A binder for this site on the Deinococcus DUF1877 family protein has to satisfy two kinds of chemistry at once. Hydrophobic side chains lie near charged ones and exposed loop backbone, so covering the former displaces water from the latter, which then need new partners.

Target sequence: MSALVFAICEARIGESWYEVASFEHGSGRHLLALLDEGMLSGRGWPPESGAGARAGQQDTQAFGATFITAPELAALAHADDDPVTLRAWQAFARVYEDAGAAVRVVIWFL

Starting minibinder, 68 residues: MSEAKRARYQAGRRELRARLERRLRREGVSRAELRRRLEDFALEFFVRFHRAPEAEIDRFLEEMRREV

Structure prediction before any mutation:
């Protein structure tokens, strides 16, 4: 059994969320385990999102949608024993946070 | 998923993961194998739970209990 993971980084600009990156993760299995242990899996789609996450929401095969904040991403990267990928996501998110934007990552599986 | 379904997901996951972990530790599997088996369980449970019809969740959870 396998699951393809999708992760869209969004930044809030004004009152709207915009996709600022499409993130890659090499192991949906590993990412899911981290999300579960952090109690972050399965939160559903955020109420408003940019085009990439909206496309995911329209996909009838998509499942297990969740979203995590930049602080939650930092906690996941800290807990990850193979952290390079999540540390890269965190570094990207920090750029936008330093500029004053709220950041989140919308995650779902196929 | 709804908040209620999510709570059932997390409760079921934690219960069944704990059962599987106890069994694997008694079997003496390596730490690396334990991690792999628990990750495999998490993915299988996640996929099957999310795809189970709402009316069948209790049956699904009982089936998973017998498997671990």
């Amino acid at each position: 059994m396998s699951a393809l993971v999708f992760a869209i980084c969004e930044a809030r600009i004004g009152e709207s969320w915009y996709e600022v990156a499409s993130f890659e993760h090499g192991s949906g299995r590993h990412l899911l385990a981290l999300l579960d242990e952090g109690m972050l899996s399965g939160r559903g789609w955020p109420p408003e999102s940019g085009a990439g996450a909206r496309a995911g929401q329209q996909d009838t095969q998509a499942f297990g949608a969740t979203f995590i904040t930049a602080p939650e991403l930092a906690a996941l990267a800290h807990a990850d024993d193979d952290p390079v990928t999540l540390r890269a996501w965190q570094a990207f998110a920090r750029v936008y946070e330093d500029a004053g934007a709220a950041v989140r990552v919308v995650i779902w599986f196929l | 998923m709804s908040e209620a379904k999510r709570a059932r997901y997390q409760a079921g996951r934690r219960e069944l993961r704990a059962r599987l972990e106890r069994r694997l530790r008694r079997e003496g599997v390596s730490r690396a194998e334990l991690r792999r088996r628990l990750e495999d369980f998490a993915l299988e449970f996640f996929v099957r739970f999310h795809r189970a019809p709402e009316a069948e969740i209790d049956r699904f959870l009982e089936e998973m209990r017998r498997e671990v």

All structures and outcomes here are model predictions, untested by experiment.

The starting binder meets the target with two helices. On helix 1, R6 and Q10 reach the target loop around M39 and S41, while Y9, R13 and R17 face the target's acidic pair, D36 and E37. On helix 2, L43, F46, V47 and H50 cover a patch that includes target M1, L32, F63 and F109. Binder R35 and D40 form salt bridges with target D81 and R29, respectively.

Trial 1 makes E44D and V47I on helix 2, and computed binding is essentially unchanged. The shorter D44 only grazes target M1, where E44 rested against it, while I47 meets target M1 and F63 just as valine did. Binder E39 loses its hydrogen bond to target H30, with no evident net cost. The starting design remains the current lead.

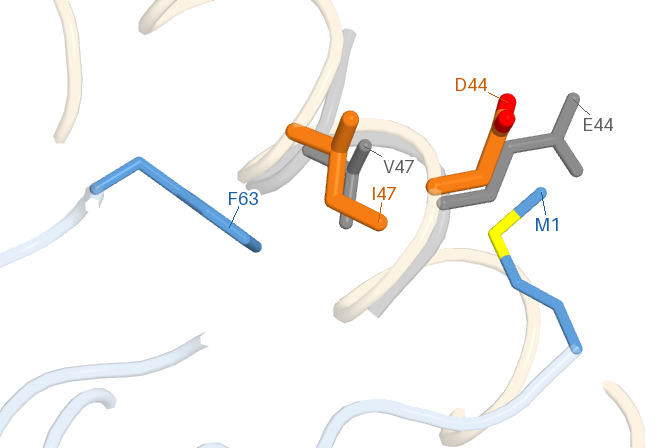
V47I and E44D beside target M1 and F63, with old side chains in gray, new ones in orange and target residues in blue. Each close-up shows one of several predicted models, with close polar atoms joined by dashes; only those that persist from model to model count as bonds in the text.

Trial 2 introduces L43F and H50W, which together are expected to enhance affinity. F43 keeps leucine's contacts with target M1, S2, A3 and R29, though not L32. W50 covers target F63 and G64, as histidine did, and extends to G42, which binder R6 now also touches. The larger rings plausibly bury more surface, though their separate contributions are unknown. The gain comes despite the loss of salt bridges from binder R13 and R35 to target D36 and D81, and of the bond from binder E39 to target H30. Both edits carry forward into the current lead.

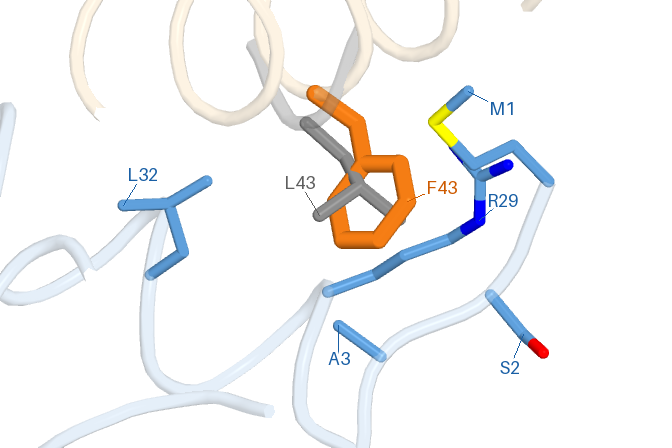
L43F among target M1, S2, A3, R29 and L32.

Trial 3 pairs Y9A with F46L, and the design is far less likely to bind, by the model. In the current lead, Y9 lies against target D36 and hydrogen-bonds to it, while F46 sits among target L32, F63, G64 and F109. The variant cannot be placed reliably, so its contacts are unknown. Alanine cannot supply tyrosine's hydrogen bond, whereas leucine at least stays hydrophobic, but this trial does not separate the two edits.

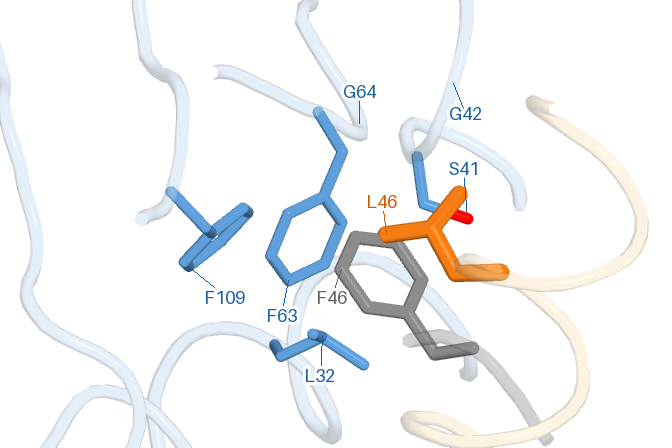
F46L with target L32, S41, G42, F63, G64 and F109.

With S2F and R6K in trial 4, computed binding goes down sharply. Binder position 2, in the opening loop, has no lasting target contact as either residue. R6 donates hydrogen bonds to the backbone of target M39 and S41 and lies along G42 and R43, whereas K6 retains only the G42 contact. Binder Q10 also loses its bond to target S41, although binder R48 gains contact with target M1. Since lysine preserves the charge, the likely missing feature is arginine's broad, hydrogen-bonding guanidinium group.

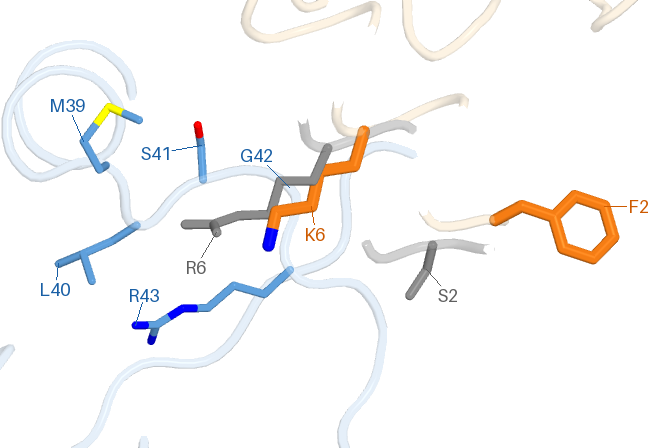
R6K and S2F with target M39, L40, S41, G42 and R43.

Trial 5 makes R13V and R51Q, and the modelled interaction holds about level. V13 only brushes target D36, against which R13 rested, and Q51 preserves arginine's contact with target F63. Elsewhere, binder R35 regains its salt bridge to target D81, Q10 adds a bond to the backbone of target S41, and F43 trades target M1 for F109. Neither arginine seems indispensable, though these adjustments may mask a loss. The current lead is kept.

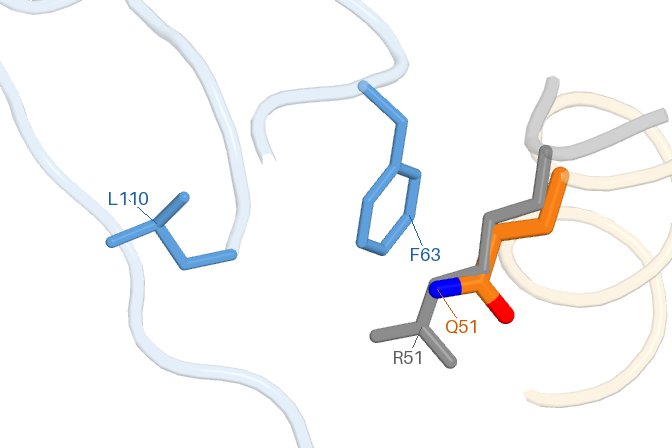
R51Q near target F63 and L110.

Trial 6 combines Y9R and A42Y, a pair expected to hurt. R9 finds no stable partner, giving up tyrosine's bond to target D36 despite its complementary charge. Where A42 scarcely reached target L32, Y42 lies against A33, D36 and E37 and hydrogen-bonds to E37. The binder shifts, gaining salt bridges through R13, R17 and R35 but losing the Q10 bond to target S41 and the R6 contact with target G42. The new contacts apparently do not repay those disturbed.

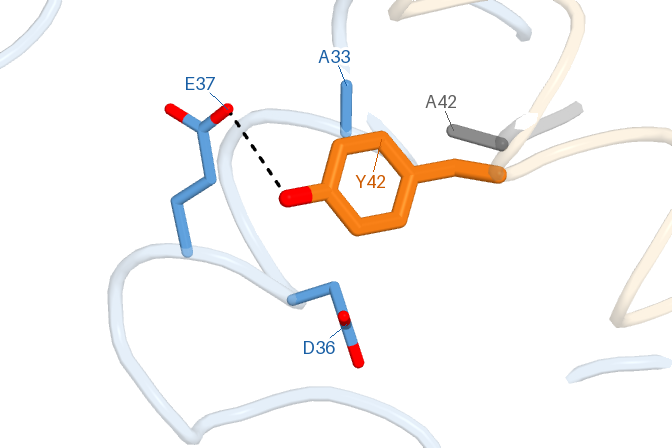
A42Y beside target A33, D36 and E37.

In trial 7, Y9Q and V47W make the modelled interaction much weaker. No dependable bound arrangement emerges. Glutamine may be unable to reproduce tyrosine's reach to target D36, and tryptophan may crowd the space that valine occupies against target M1 and F63. Either edit could be responsible.

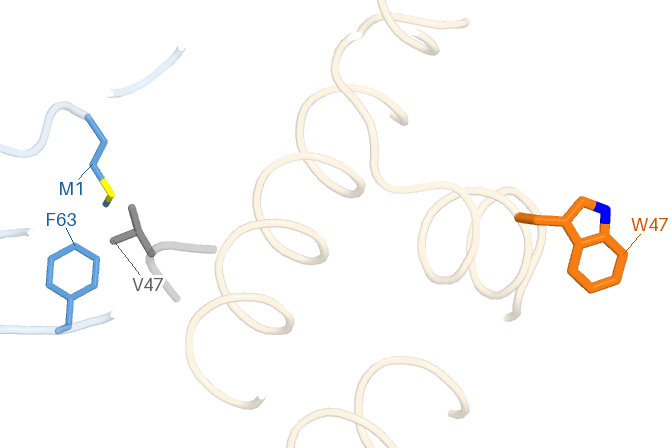
V47W laid onto the current lead's pose, with target M1 and F63.

Trial 8, Q10R with R51E, is expected to reduce affinity greatly. Q10 ordinarily rests on target M39 and bonds to S41, and R51 leans on target F63, but the variant's position is too uncertain to compare. Arginine may be too long for the loop site, and a carboxylate may sit poorly beside an aromatic ring.

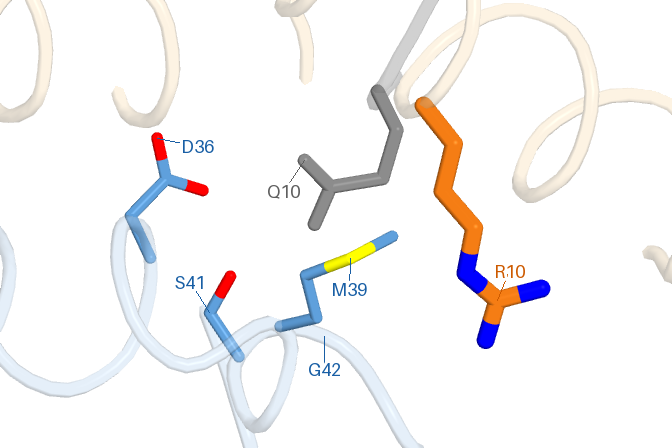
Q10R with target D36, M39, S41 and G42.

Trial 9 makes R6Q and R13E, and computed binding goes down. Q6 still touches target G42 and R43 and bonds to the S41 backbone, but the bond to M39 is gone. E13 puts a negative charge next to target D36. Binder Q10 also loses its bond to target S41, and F43 its contact with target A3. Any relief from removing a positive charge near target R43 seems outweighed by the looser hold on the loop and the new repulsion.

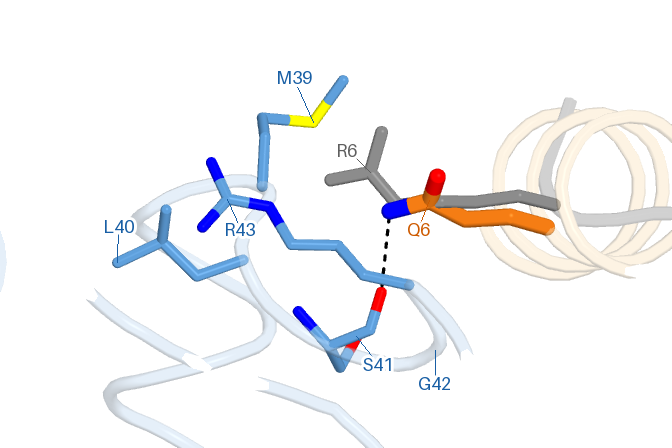
R6Q alongside target M39, L40, S41, G42 and R43.

R6I and R13K, in trial 10's place of a simple swap, are not yet involved: trial 10 makes F46Y and W50R, leaving the design much less likely to bind, by the model. The binder has no well-defined placement. Tyrosine brings a hydroxyl into the hydrophobic site by target L32, F63 and F109, while arginine replaces the ring covering target G42, F63 and G64 with a charged group. Both could be costly to strip of water.

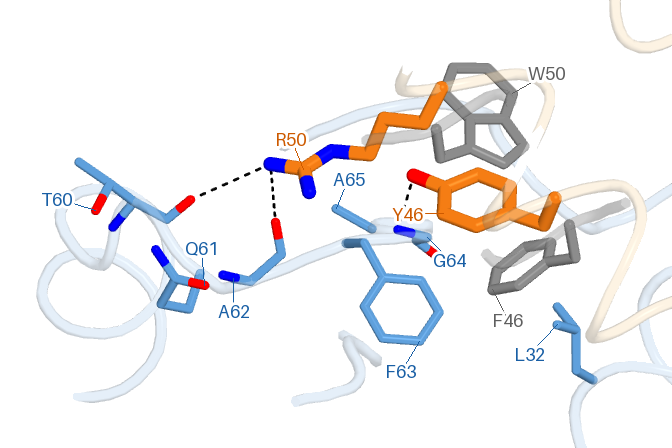
F46Y and W50R with target L32 and the stretch from T60 to A65.

Trial 11 tests R6I with R13K, and the modelled interaction gets far weaker. There is no trustworthy complex to inspect. Isoleucine's side chain cannot donate the bonds that R6 makes to target M39 and S41, which seems a greater change than keeping a positive charge near target D36 with lysine. A cost from K13 cannot be excluded.

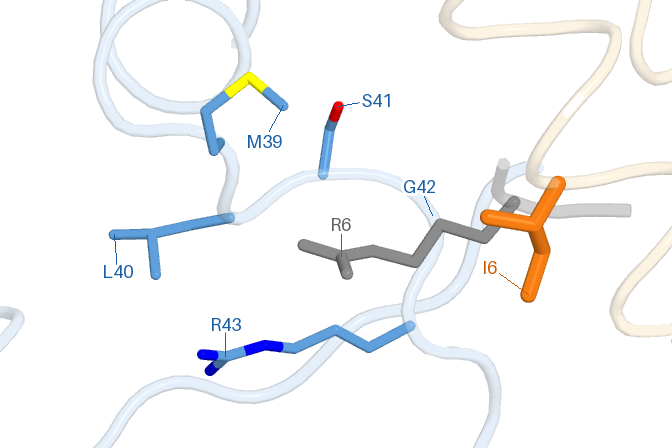
R6I by target M39, L40, S41, G42 and R43.

Trial 12 brings R6L and R51M, which are expected to hurt severely. Again the model cannot settle on a placement. Methionine could in principle lie against target F63 as R51 does, but leucine offers nothing polar to the target's loop backbone. Every replacement of R6 has accompanied a predicted loss, which points to that arginine, although it is never edited alone.

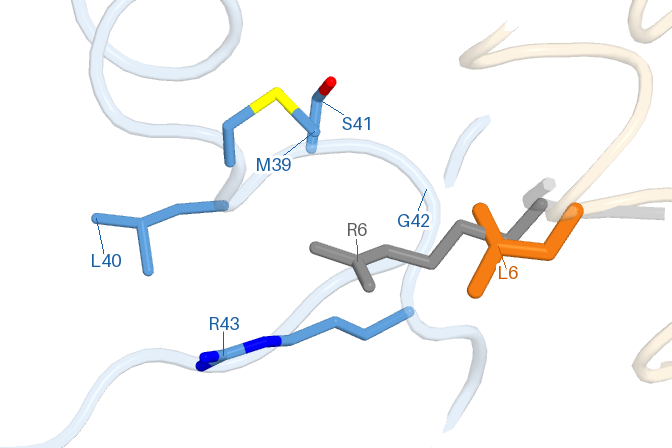
R6L next to target M39, L40, S41, G42 and R43.

After R13H and R51V in trial 13, computed binding goes down steeply. The original arginines touch target D36 and F63, respectively, and the variant gives no reliable contacts. Those old contacts do not explain the size of the loss, since both positions changed in trial 5 with little effect.

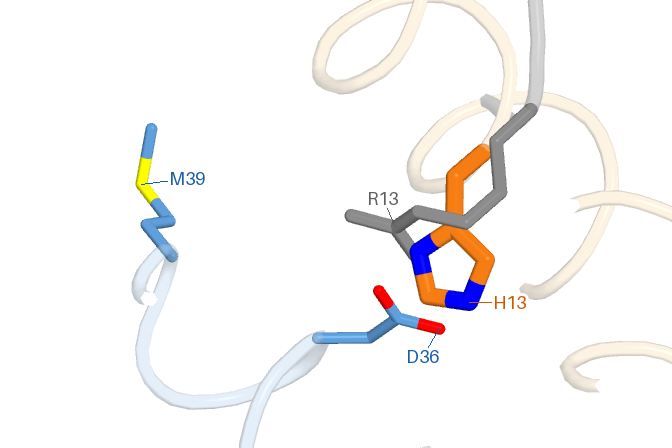
R13H near target D36 and M39.

Trial 14 joins Q10D to W50R, and a large drop in affinity is expected. The bound geometry is unresolved. Aspartate is shorter than the glutamine that reaches target M39 and S41, and adds negative charge to a helix facing acidic residues. W50R again removes the ring over target F63 and G64. Its presence in another steep predicted loss suggests, without proving, that the ring matters.

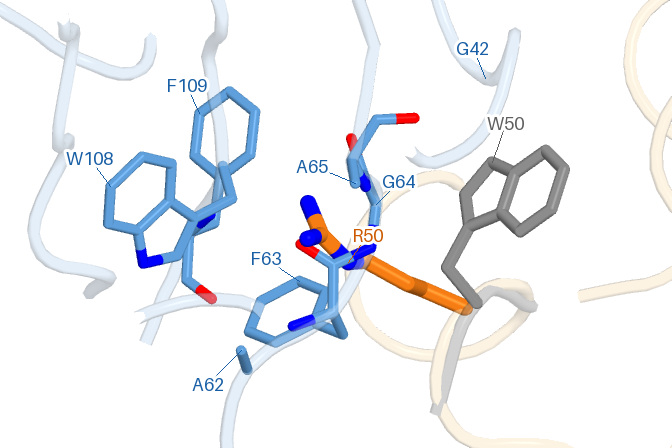
W50R laid onto the current lead's pose, with target G42, A62 to A65, W108 and F109.

In trial 15, with Q10M and R13P, the modelled interaction gets weaker. M10 touches target M39 and S41 but lacks glutamine's hydrogen bond. P13 loses contact with target D36, and proline may also strain helix 1. Binder R35 and E39 renew their links to target D81 and H30, apparently without making up the difference.

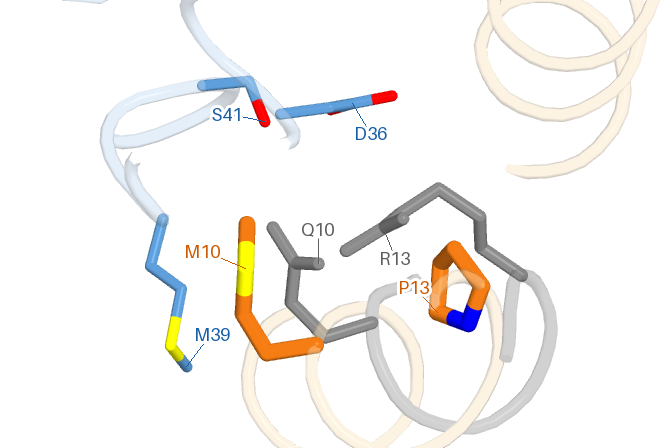
Q10M and R13P with target D36, M39 and S41.

Trial 16 makes Y9R and W50Y, and by the model the design is far less likely to bind. No credible arrangement is found. R9 already failed to replace tyrosine at target D36 in trial 6, and Y50 offers a smaller ring than tryptophan to target G42, F63 and G64. Both helices may lose some hold at once.

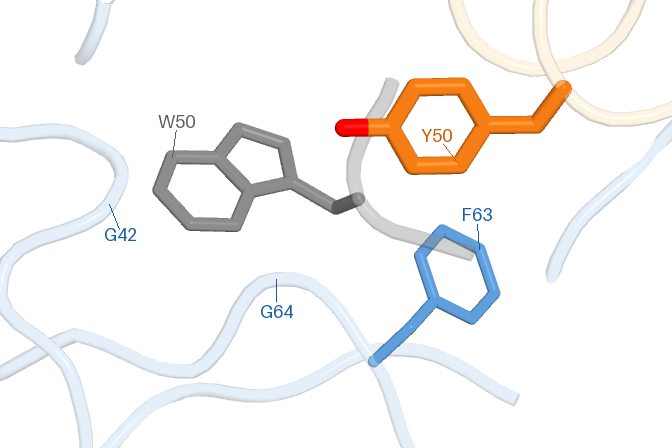
W50Y laid onto the current lead's pose, with target G42, F63 and G64.

Trial 17 combines F46L and V47S, and computed binding goes up substantially. L46 keeps phenylalanine's contacts with target L32, F63, G64 and F109. S47 stays against target F63 but leaves target M1, and binder F43 likewise withdraws from target M1 and S2. Binder R13 recovers its salt bridge to target D36, R35 bonds to target H30, and the binder's own M1 meets target G42. Y9 keeps its bond to target D36 but no longer lies against it. Smaller side chains may let the helices seat better, though neither edit can take the credit alone. Because F46L also appears in trial 3, that loss now points toward Y9A, unless leucine depends on having S47 beside it. This variant becomes the current lead.

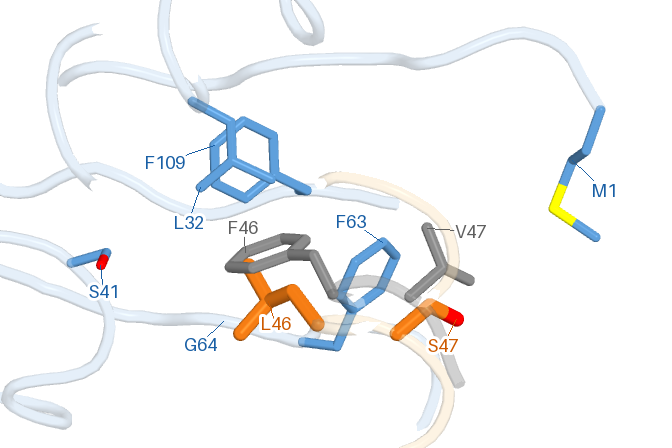
F46L and V47S among target M1, L32, S41, F63, G64 and F109.

The best design overall is that of trial 17, carrying L43F, F46L, V47S and H50W. It is predicted to bind far better than the starting design, and its interface is modelled with confidence.

Final sequence: MSEAKRARYQAGRRELRARLERRLRREGVSRAELRRRLEDFAFEFLSRFWRAPEAEIDRFLEEMRREV

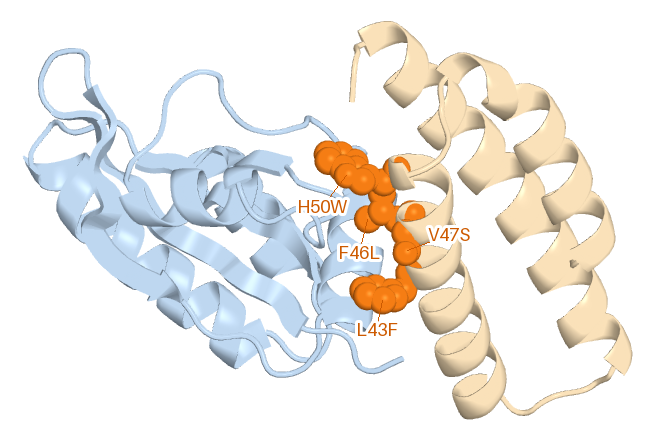
The whole final complex, with the target in pale blue, the binder in pale orange and the side chains changed by L43F, F46L, V47S and H50W as orange spheres.

For this target, the predictions favor a hydrophobic face on helix 2 that mixes large and small side chains. Binder F43 and L46 cover target L32, F63 and F109, W50 spreads a broad ring over target G44, F63, G64 and A65, and a small S47 sits between them. Around that face, binder D40 and R35 pair with target R29 and D81, while R51 touches target F63 and bonds to the Q61 backbone.

On helix 1 they favor specific hydrogen-bonding groups: arginine at 6 for the backbone of target M39 and S41, tyrosine at 9 for target D36, and glutamine at 10 for target S41. Binder R13 complements target D36, although valine there is tolerated alongside R51Q. Since the edits come in pairs, these preferences are inferences. The predictions argue against replacing binder R6, Y9 or Q10, placing an acid or proline at 13, adding polarity at 46, adding charge at 50, or putting a bulky ring at 47.